Mutational analysis of an antibody Fv designed against a KOW domain-containing protein

The target was a KOW domain-containing protein from Streptomyces, or possibly one domain of it. Its site combined strands and loops, with charged and nonpolar side chains close together.

Target sequence: MSKNPGAAEPDHVPHTQEIGELRAGQRVTVTGKDTRGYSVTRTGRILAAPRKVMAQDWGKRVKRWRLHVSDEPDAMPAHSNSVATPLNATAELLPDA

Starting Fv: VH: QVQLVQSGAEVKKPGSSVKVSCKASGGSISLSQISWVRQAPGQGLEWMGWIVAKPDLPNYAQKFQGRVIITADESSNTAYMELNSLKSEDTAVYYCAKDLIVKDPSGELRMTGAFDIWGQGTMVTVSS VL: DIVLTQTPLSLPVSLGDQASISCRSSQSLLYSNGNNFLHWYLQKPGQSPKLLIYKASNRFSGVPDRFSGSGSGTDFTLKISRVEAEDLGVYFCSQYRVGMPYTFGAGTKLELK

Predicted starting complex, target first:
């Protein structure tokens, strides 16, 4: 049964996952920085497993996750679909359809 | 015209590793998405993963996650596939192949998912 | 994974015959951009596969016009209008969509009667 949590429906809580656990093909919404350092939110499929990169942040070298996210079925990983996140960031999981 | 030339055949013992090279000529691997596909004797084709050489971004099929490492070296214009912990069922011809990339009307590069250029294949035999 | 089912698995012909090969997909390959990401290859004995048709119906450069691809969604067909000796071999369909694994049909062997 689904459970119907027939109980009063709580506010929707998005399903989230740590960036490092994401895999190619999962659909997500994720917020981070583009390659120019501007804030960006991207929605779509993960094009390849997230990778750790070293980035400059106020003169320090820090580790970030780098992802490439697109809903275009023929996208290649590129600057236009890149997002970098802190290592402890999460993404919202979306349904496939 | 791009051509892909692979390293020669190898005979390996179970439990060992193999690293197959795929050297491009007539064009840079930096502008390509290179896949690795294998074919066991008398069998069909099985995709293992791809790499975009710049920024060195691999993507692996689930079945091979943890056993395969795909890399690219721009200076030698060569992609590599390393398969670890070999078993007899890994006996196959291993191909590298390039995705046919087209430009859309806005000038963006798009995959087709079709492999327009294939290496000649590398036979890897795993036997005791 | 998307399963591609080819029929027939073996297709005996005489030279000059028309040949028709089917590829059925377990999921629709027609994506939001209007393209069907289904491709056809020929593999001759001892050779690497060669691309014939990409995105269901586009002949790759240098492929003779006796080859044509058609279909949409889940059902696709490769036709050869007049089989020549150089056309003998195994035909594979394949598919890919970003973020999903490439998969291939099991192949159809085109051979002389």
């Amino acid at each position: 049964m689904s459970k119907n949590p027939g109980a009063a429906e709580p506010d929707h809580v998005p399903h989230t996952q740590e960036i490092g656990e994401l895999r190619a093909g999962q659909r997500v919404t994720v917020t981070g920085k583009d390659t120019r350092g501007y804030s960006v939110t991207r929605t779509g499929r993960i094009l390849a497993a997230p990778r750790k990169v070293m980035a400059q942040d106020w003169g320090k070298r820090v580790k970030r996750w780098r992802l490439h996210v697109s809903d275009e079925p023929d996208a290649m990983p590129a600057h236009s679909n890149s997002v970098a996140t802190p290592l402890n960031a999460t993404a919202e999981l979306l349904p496939d359809a | 015209q791009v051509q892909l030339v692979q390293s020669g055949a190898e005979v390996k013992k179970p439990g060992s590793s193999v690293k197959v090279s795929c050297k491009a000529s007539g064009g840079s691997i930096s502008l390509s998405q290179i896949s690795w596909v294998r074919q066991a004797p008398g069998q069909g084709l099985e995709w293992m993963g791809w790499i975009v050489a710049k920024p060195d971004l691999p993507n692996y099929a689930q079945k091979f996650q943890g056993r395969v490492i795909i890399t690219a070296d721009e200076s030698s214009n060569t992609a590599y596939m390393e398969l670890n912990s070999l078993k007899s069922e890994d006996t196959a011809v291993y191909y590298c192949a390039k995705d046919l990339i087209v430009k859309d009307p806005s000038g963006e590069l798009r995959m087709t998912g079709a492999f327009d250029i294939w290496g000649q294949g590398t036979m890897v035999t795993v036997s005791s | 994974d998307i399963v591609l089912t080819q029929t027939p698995l073996s297709l005996p012909v005489s030279l000059g015959d028309q040949a028709s090969i089917s590829c059925r997909s377990s999921q629709s390959l027609l994506y939001s951009n209007g393209n069907n990401f289904l491709h056809w290859y020929l593999q001759k004995p001892g050779q690497s596969p060669k691309l014939l048709i990409y995105k269901a119906s586009n002949r790759f450069s240098g492929v003779p016009d006796r080859f044509s691809g058609s279909g949409s969604g889940t059902d696709f067909t490769l036709k050869i209008s007049r089989v020549e000796a150089e056309d003998l071999g195994v035909y594979f369909c394949s598919q890919y969509r970003v973020g999903m694994p490439y998969t291939f049909g099991a192949g159809t062997k085109l051979e002389l009667k």

Every structure and binding effect described here was predicted by computation, not measured. Residues are numbered sequentially along each chain; H: and L: mark the binder's heavy and light chains, and target residues carry no prefix.

In the starting model, H:Arg110 formed salt bridges with Glu72 and Asp74, while H:Met111 and L:Val98 made backbone hydrogen bonds with Asp74 and Pro73, respectively. CDR-L1 rested against Pro73, and H:Leu57 against Ala48 and Arg51. This Fv was the initial running best.

Upon H:p.Ile101Leu in CDR-H3, the complex was predicted to form about as readily. Both isomers lay against Met76, suggesting that either shape suited this flexible side chain. H:Trp50 gained a contact with Leu47, but the mutation was not kept.

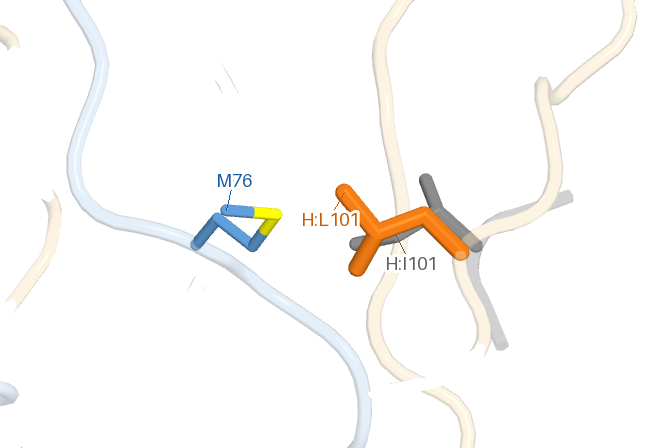
H:p.Ile101Leu beside Met76, with the old side chain in gray, the new one in orange and the target in blue. The close-ups each come from a single predicted structure, whose polar contacts are dashed; the discussion ignores those that don't recur across predictions.

Benchmarked against the running best, the L:p.Asn33Trp design ranked lower for predicted binding. This CDR-L1 asparagine had touched Pro73, whereas the tryptophan could not be placed reliably. The indole may have been too bulky, although no modelled contact established this.

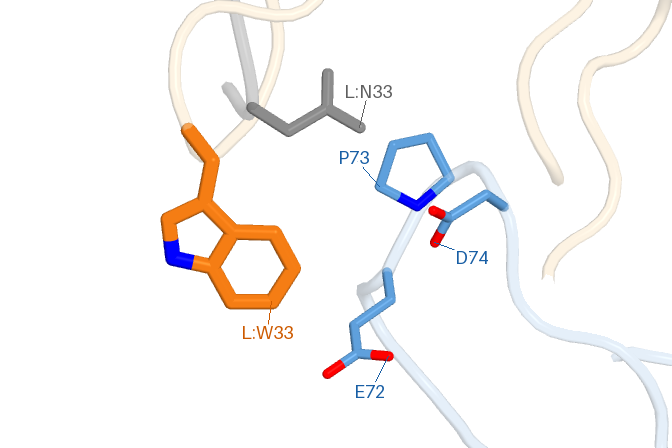
L:p.Asn33Trp with target residues Glu72, Pro73 and Asp74.

With H:p.Leu57Gly/L:p.Ser32Gln, the modelled complex seemed more loosely bound. Glycine removed the CDR-H2 side chain that had covered Ala48 and Arg51, while L:Ser32 in CDR-L1 had made no consistent contact. Lost leucine packing was a plausible cause, but the mutations were not separated and neither new residue had a dependable position.

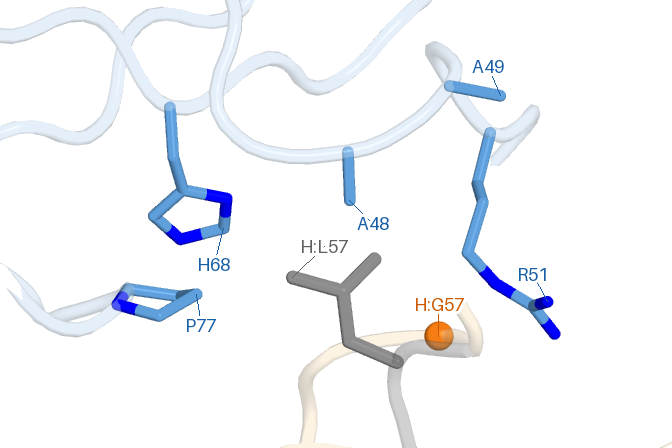
H:p.Leu57Gly, superimposed on the earlier pose, near Ala48, Arg51, His68 and Pro77.

Upon L:p.Val98Ser in CDR-L3, the complex was predicted to form far more readily, and this design became the running best. Serine kept the backbone bond to Pro73, and also contacted Ala75 and hydrogen-bonded to its backbone. Elsewhere, L:Arg97 bonded to the Asp71 backbone, L:Met100 reached Gly25 and H:Trp50 met Ala48. A small hydroxyl side chain probably suited the exposed loop backbone, to which valine's methyl groups could offer no hydrogen bond.

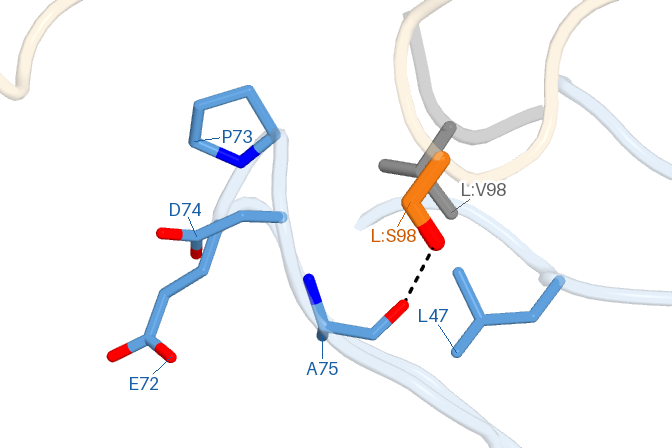
L:p.Val98Ser with Leu47 and target residues Glu72 to Ala75.

Against the new running best, L:p.Gly99Met/L:p.Met100Ser ranked far lower for predicted binding. In CDR-L3, the backbone bond from L:Gly99 to Gly25 gave way to methionine packing against Gly25 and Arg45, while L:Ser100 lost its predecessor's contact with Gly25. Contacts with Ala48 and Pro73 also disappeared elsewhere, suggesting a disturbance beyond the mutated loop.

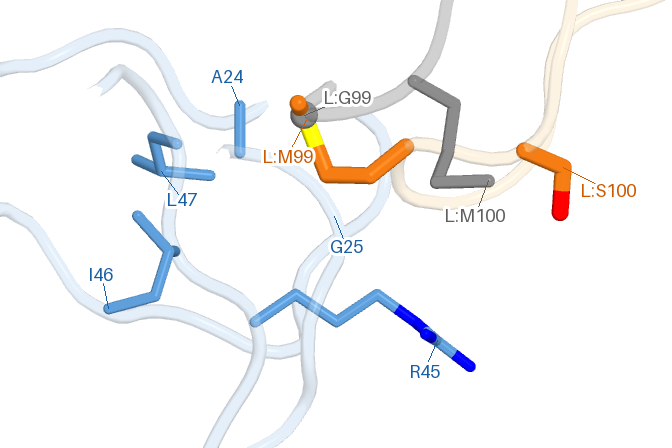
L:p.Gly99Met/L:p.Met100Ser near Gly25, Arg45 and Leu47.

With H:p.Gln33Glu/H:p.Met111Asn, the modelled complex seemed far more loosely bound. H:Gln33 in CDR-H1 had lacked a stable contact, whereas H:Met111 in CDR-H3 had lain against Asp74 and Met76. Neither replacement could be located with confidence. Lost nonpolar surface, added negative charge facing an acidic loop, or both might have been responsible.

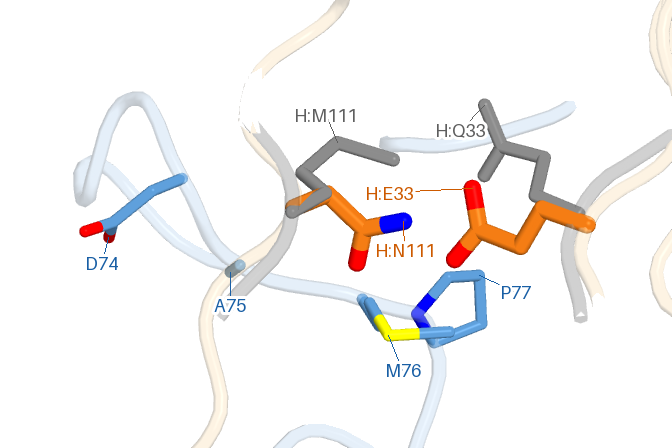
H:p.Gln33Glu/H:p.Met111Asn, superimposed on the earlier pose, with Asp74 to Pro77.

Upon H:p.Leu31Thr/H:p.Met111Leu, the complex was predicted to form more readily, and both mutations were carried forward. Position H:31 in CDR-H1 only grazed Met76 before and after. H:Leu111 preserved the backbone bond to Asp74 and the packing against Asp74 and Met76, and added Ala75. Branched leucine may have fitted the loop more closely, although its contribution was not isolated.

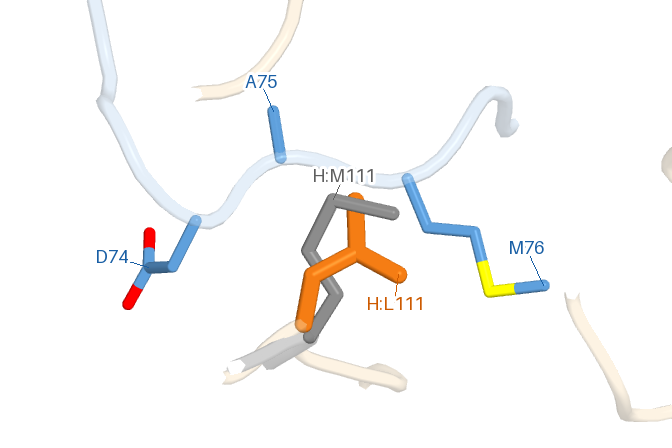
H:p.Met111Leu beside Asp74, Ala75 and Met76.

Benchmarked against the running best, H:p.Pro58Asp ranked about equally for predicted binding and was not retained. The CDR-H2 proline had only brushed Ala48 and Arg51; aspartate formed a salt bridge with Arg51, as did H:Asp56. However, H:Leu57 lost its packing with Arg51, H:Asn59 with Ala48 and H:Leu111 with Ala75, which may have offset the new charge pairs.

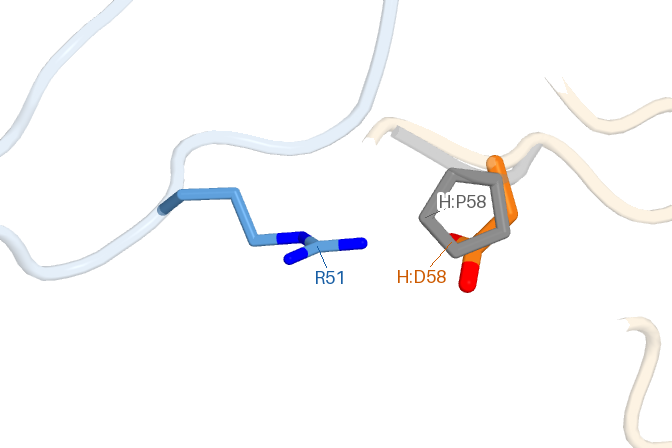
H:p.Pro58Asp with target residue Arg51.

With H:p.Leu111Asn/L:p.Arg97Trp, the modelled complex seemed more loosely bound. Asparagine kept the backbone bond and the Met76 contact but no longer packed against Asp74 or Ala75. In CDR-L3, tryptophan still touched Pro73 and removed a positive charge near Arg45, but gave up the hydrogen bond to Asp71. H:Trp50 and L:Asn33 also lost contacts. These losses apparently outweighed any relief of repulsion.

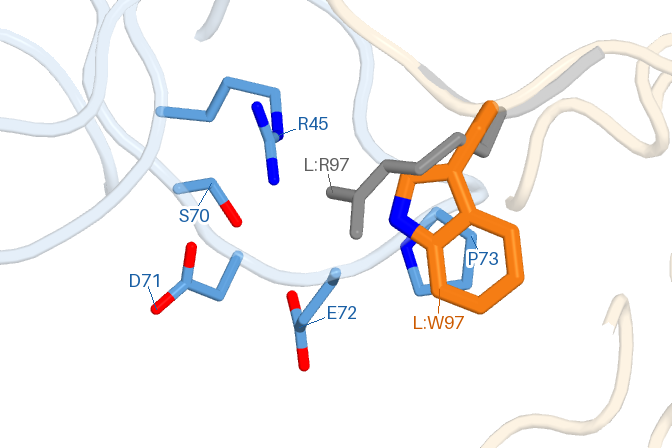
L:p.Arg97Trp near Arg45, Asp71, Glu72 and Pro73.

Upon H:p.Arg110Leu in CDR-H3, the complex was predicted to form far less readily. Arginine had bridged Glu72 and Asp74, and no reliable placement emerged for leucine. Because leucine cannot pair with either carboxylate, this single mutation pointed to a need for positive charge here.

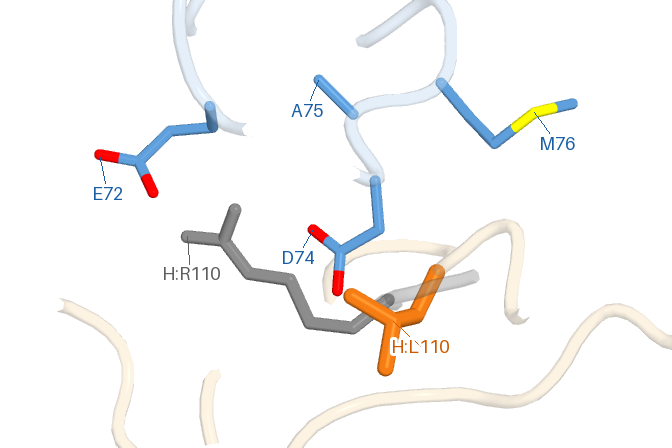
H:p.Arg110Leu with Glu72, Asp74, Ala75 and Met76.

Compared with the running best, H:p.Thr31Val/L:p.Phe37Thr ranked about equally for predicted binding and was set aside. Position H:31 remained at the fringe of Met76, while threonine in CDR-L1 lost the ring's contacts with Pro73 and Asp74. The contacts did not explain why this loss was tolerated.

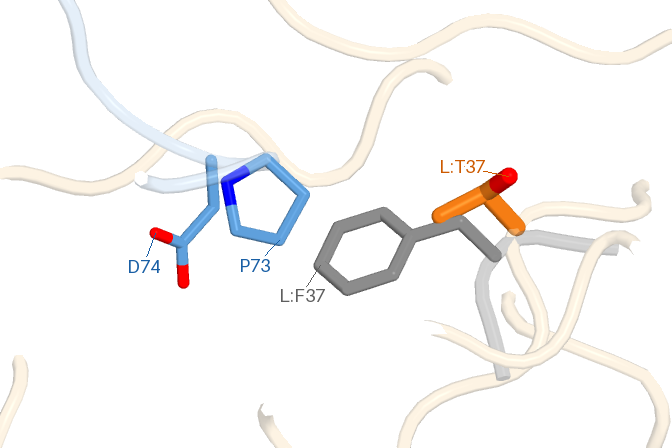
L:p.Phe37Thr with target residues Pro73 and Asp74.

With H:p.Ile101Thr/L:p.Phe37Tyr, the modelled complex seemed more tightly bound, and both mutations entered the running best. Tyrosine lay against Pro73 and Asp74 as phenylalanine had, threonine only skimmed Met76, and L:Asn33 lost its packing with Pro73. Both mutations added a hydroxyl, which might suit partly exposed positions, but no new contact accounted for the gain.

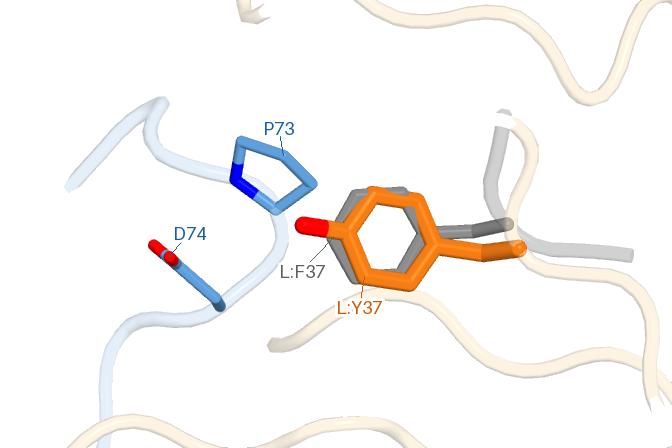
L:p.Phe37Tyr with target residues Pro73 and Asp74.

Upon H:p.Leu109Phe/L:p.Ser98Asp, the complex was predicted to form far less readily. Position H:109 in CDR-H3 stayed peripheral. L:Asp98 touched Arg45, Glu72 and Pro73 but lost both of serine's hydrogen bonds, and L:Arg97 let go of Asp71 and Pro73. A carboxylate, unable to donate a hydrogen bond, was probably ill suited to this acidic loop.

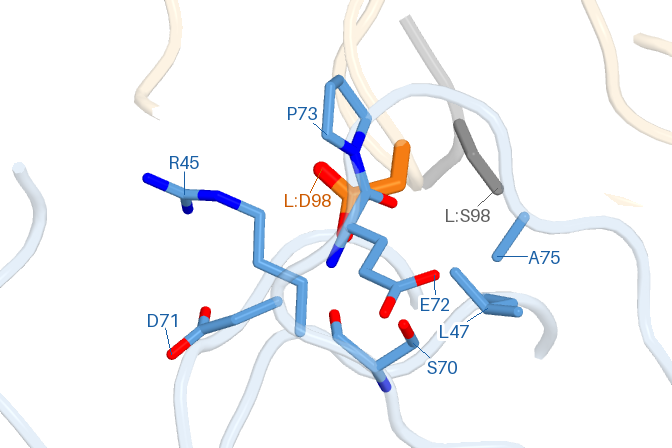
L:p.Ser98Asp near Arg45, Asp71, Glu72, Pro73 and Ala75.

Benchmarked against the running best, L:p.Asn33Ala/L:p.Gly99Val ranked far lower for predicted binding. L:Asn33 had by then only glanced off Pro73 and Asp74, whereas L:Gly99 had bonded to the Gly25 backbone. The positions of both replacements were uncertain. As with methionine earlier, a side chain at L:99 may have hindered that close approach, although neither design changed the glycine alone.

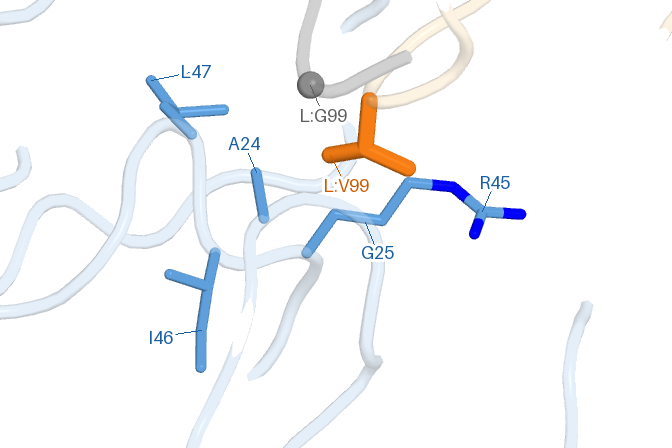
L:p.Gly99Val, superimposed on the earlier pose, near Gly25, Arg45 and Leu47.

With L:p.Tyr37Asn/L:p.Ser98Val, the modelled complex seemed far more loosely bound. Asparagine scarcely reached Pro73. Valine contacted Leu47, Pro73, Asp74 and Ala75 but made neither of serine's hydrogen bonds; H:Leu111 lost its packing with Asp74, while L:Asn33 regained Pro73. The result agreed with the earlier preference for serine over valine, although removing the ring may have contributed.

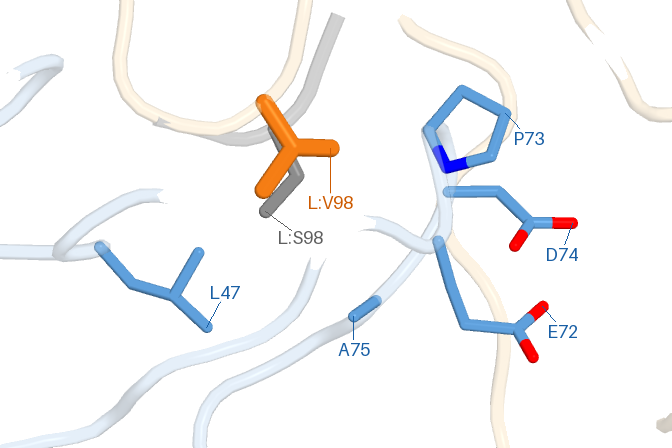
L:p.Ser98Val with Leu47 and target residues Glu72 to Ala75.

Upon L:p.Met100Trp in CDR-L3, the complex was predicted to form less readily. Methionine had spanned Gly25 and Arg45, whereas tryptophan reached only Arg45. The rigid indole presumably followed this surface less well than the flexible methionine.

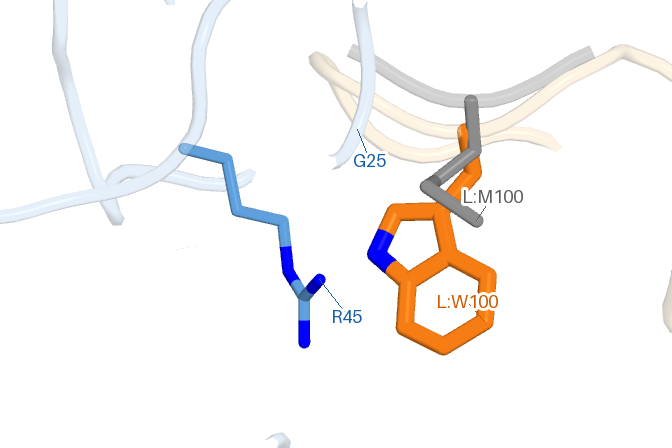
L:p.Met100Trp beside Gly25 and Arg45.

The best design overall carried H:p.Leu31Thr/H:p.Ile101Thr/H:p.Met111Leu/L:p.Phe37Tyr/L:p.Val98Ser. It ranked far above the starting Fv for predicted binding, and its interface was modelled with confidence.

Final Fv: VH: QVQLVQSGAEVKKPGSSVKVSCKASGGSISTSQISWVRQAPGQGLEWMGWIVAKPDLPNYAQKFQGRVIITADESSNTAYMELNSLKSEDTAVYYCAKDLTVKDPSGELRLTGAFDIWGQGTMVTVSS VL: DIVLTQTPLSLPVSLGDQASISCRSSQSLLYSNGNNYLHWYLQKPGQSPKLLIYKASNRFSGVPDRFSGSGSGTDFTLKISRVEAEDLGVYFCSQYRSGMPYTFGAGTKLELK

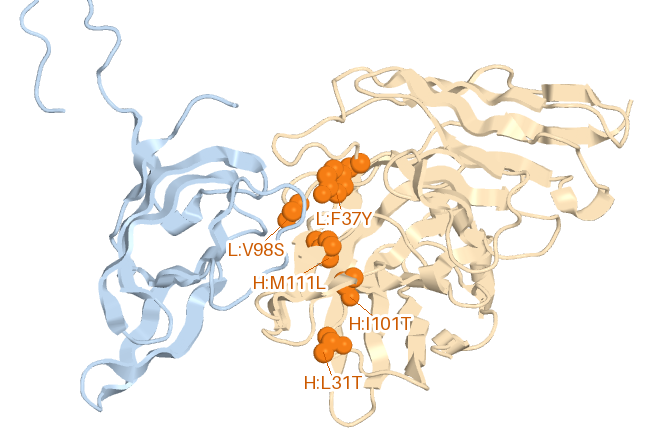
The final complex, with the target in pale blue, the binder in pale orange and the side chains that differ from the start as orange spheres.

Taken together, the predictions favored a binder that held the target loop from Asp71 to Met76 through both its charges and its backbone. Single mutations gave the clearest support to arginine at H:110, paired with Glu72 and Asp74; to the small hydrogen-bond donor serine at L:98, bonded to Pro73 and Ala75; and to flexible methionine at L:100, across Gly25 and Arg45. Paired mutations suggested, less directly, glycine at L:99 against Gly25, leucine at H:111 over Asp74 to Met76, and leucine at H:57 over Ala48 and Arg51. Tyrosine at L:37 was favored together with threonine at H:101, although one design dispensed with the ring at no net cost.

The predictions disfavored tryptophan at L:33 or L:100, valine at L:98 and leucine at H:110. They also went against paired designs that introduced aspartate at L:98, a side chain at L:99, tryptophan at L:97, glycine at H:57 or asparagine at H:111. Extra salt bridges to Arg51 brought no predicted advantage when packing was lost alongside them.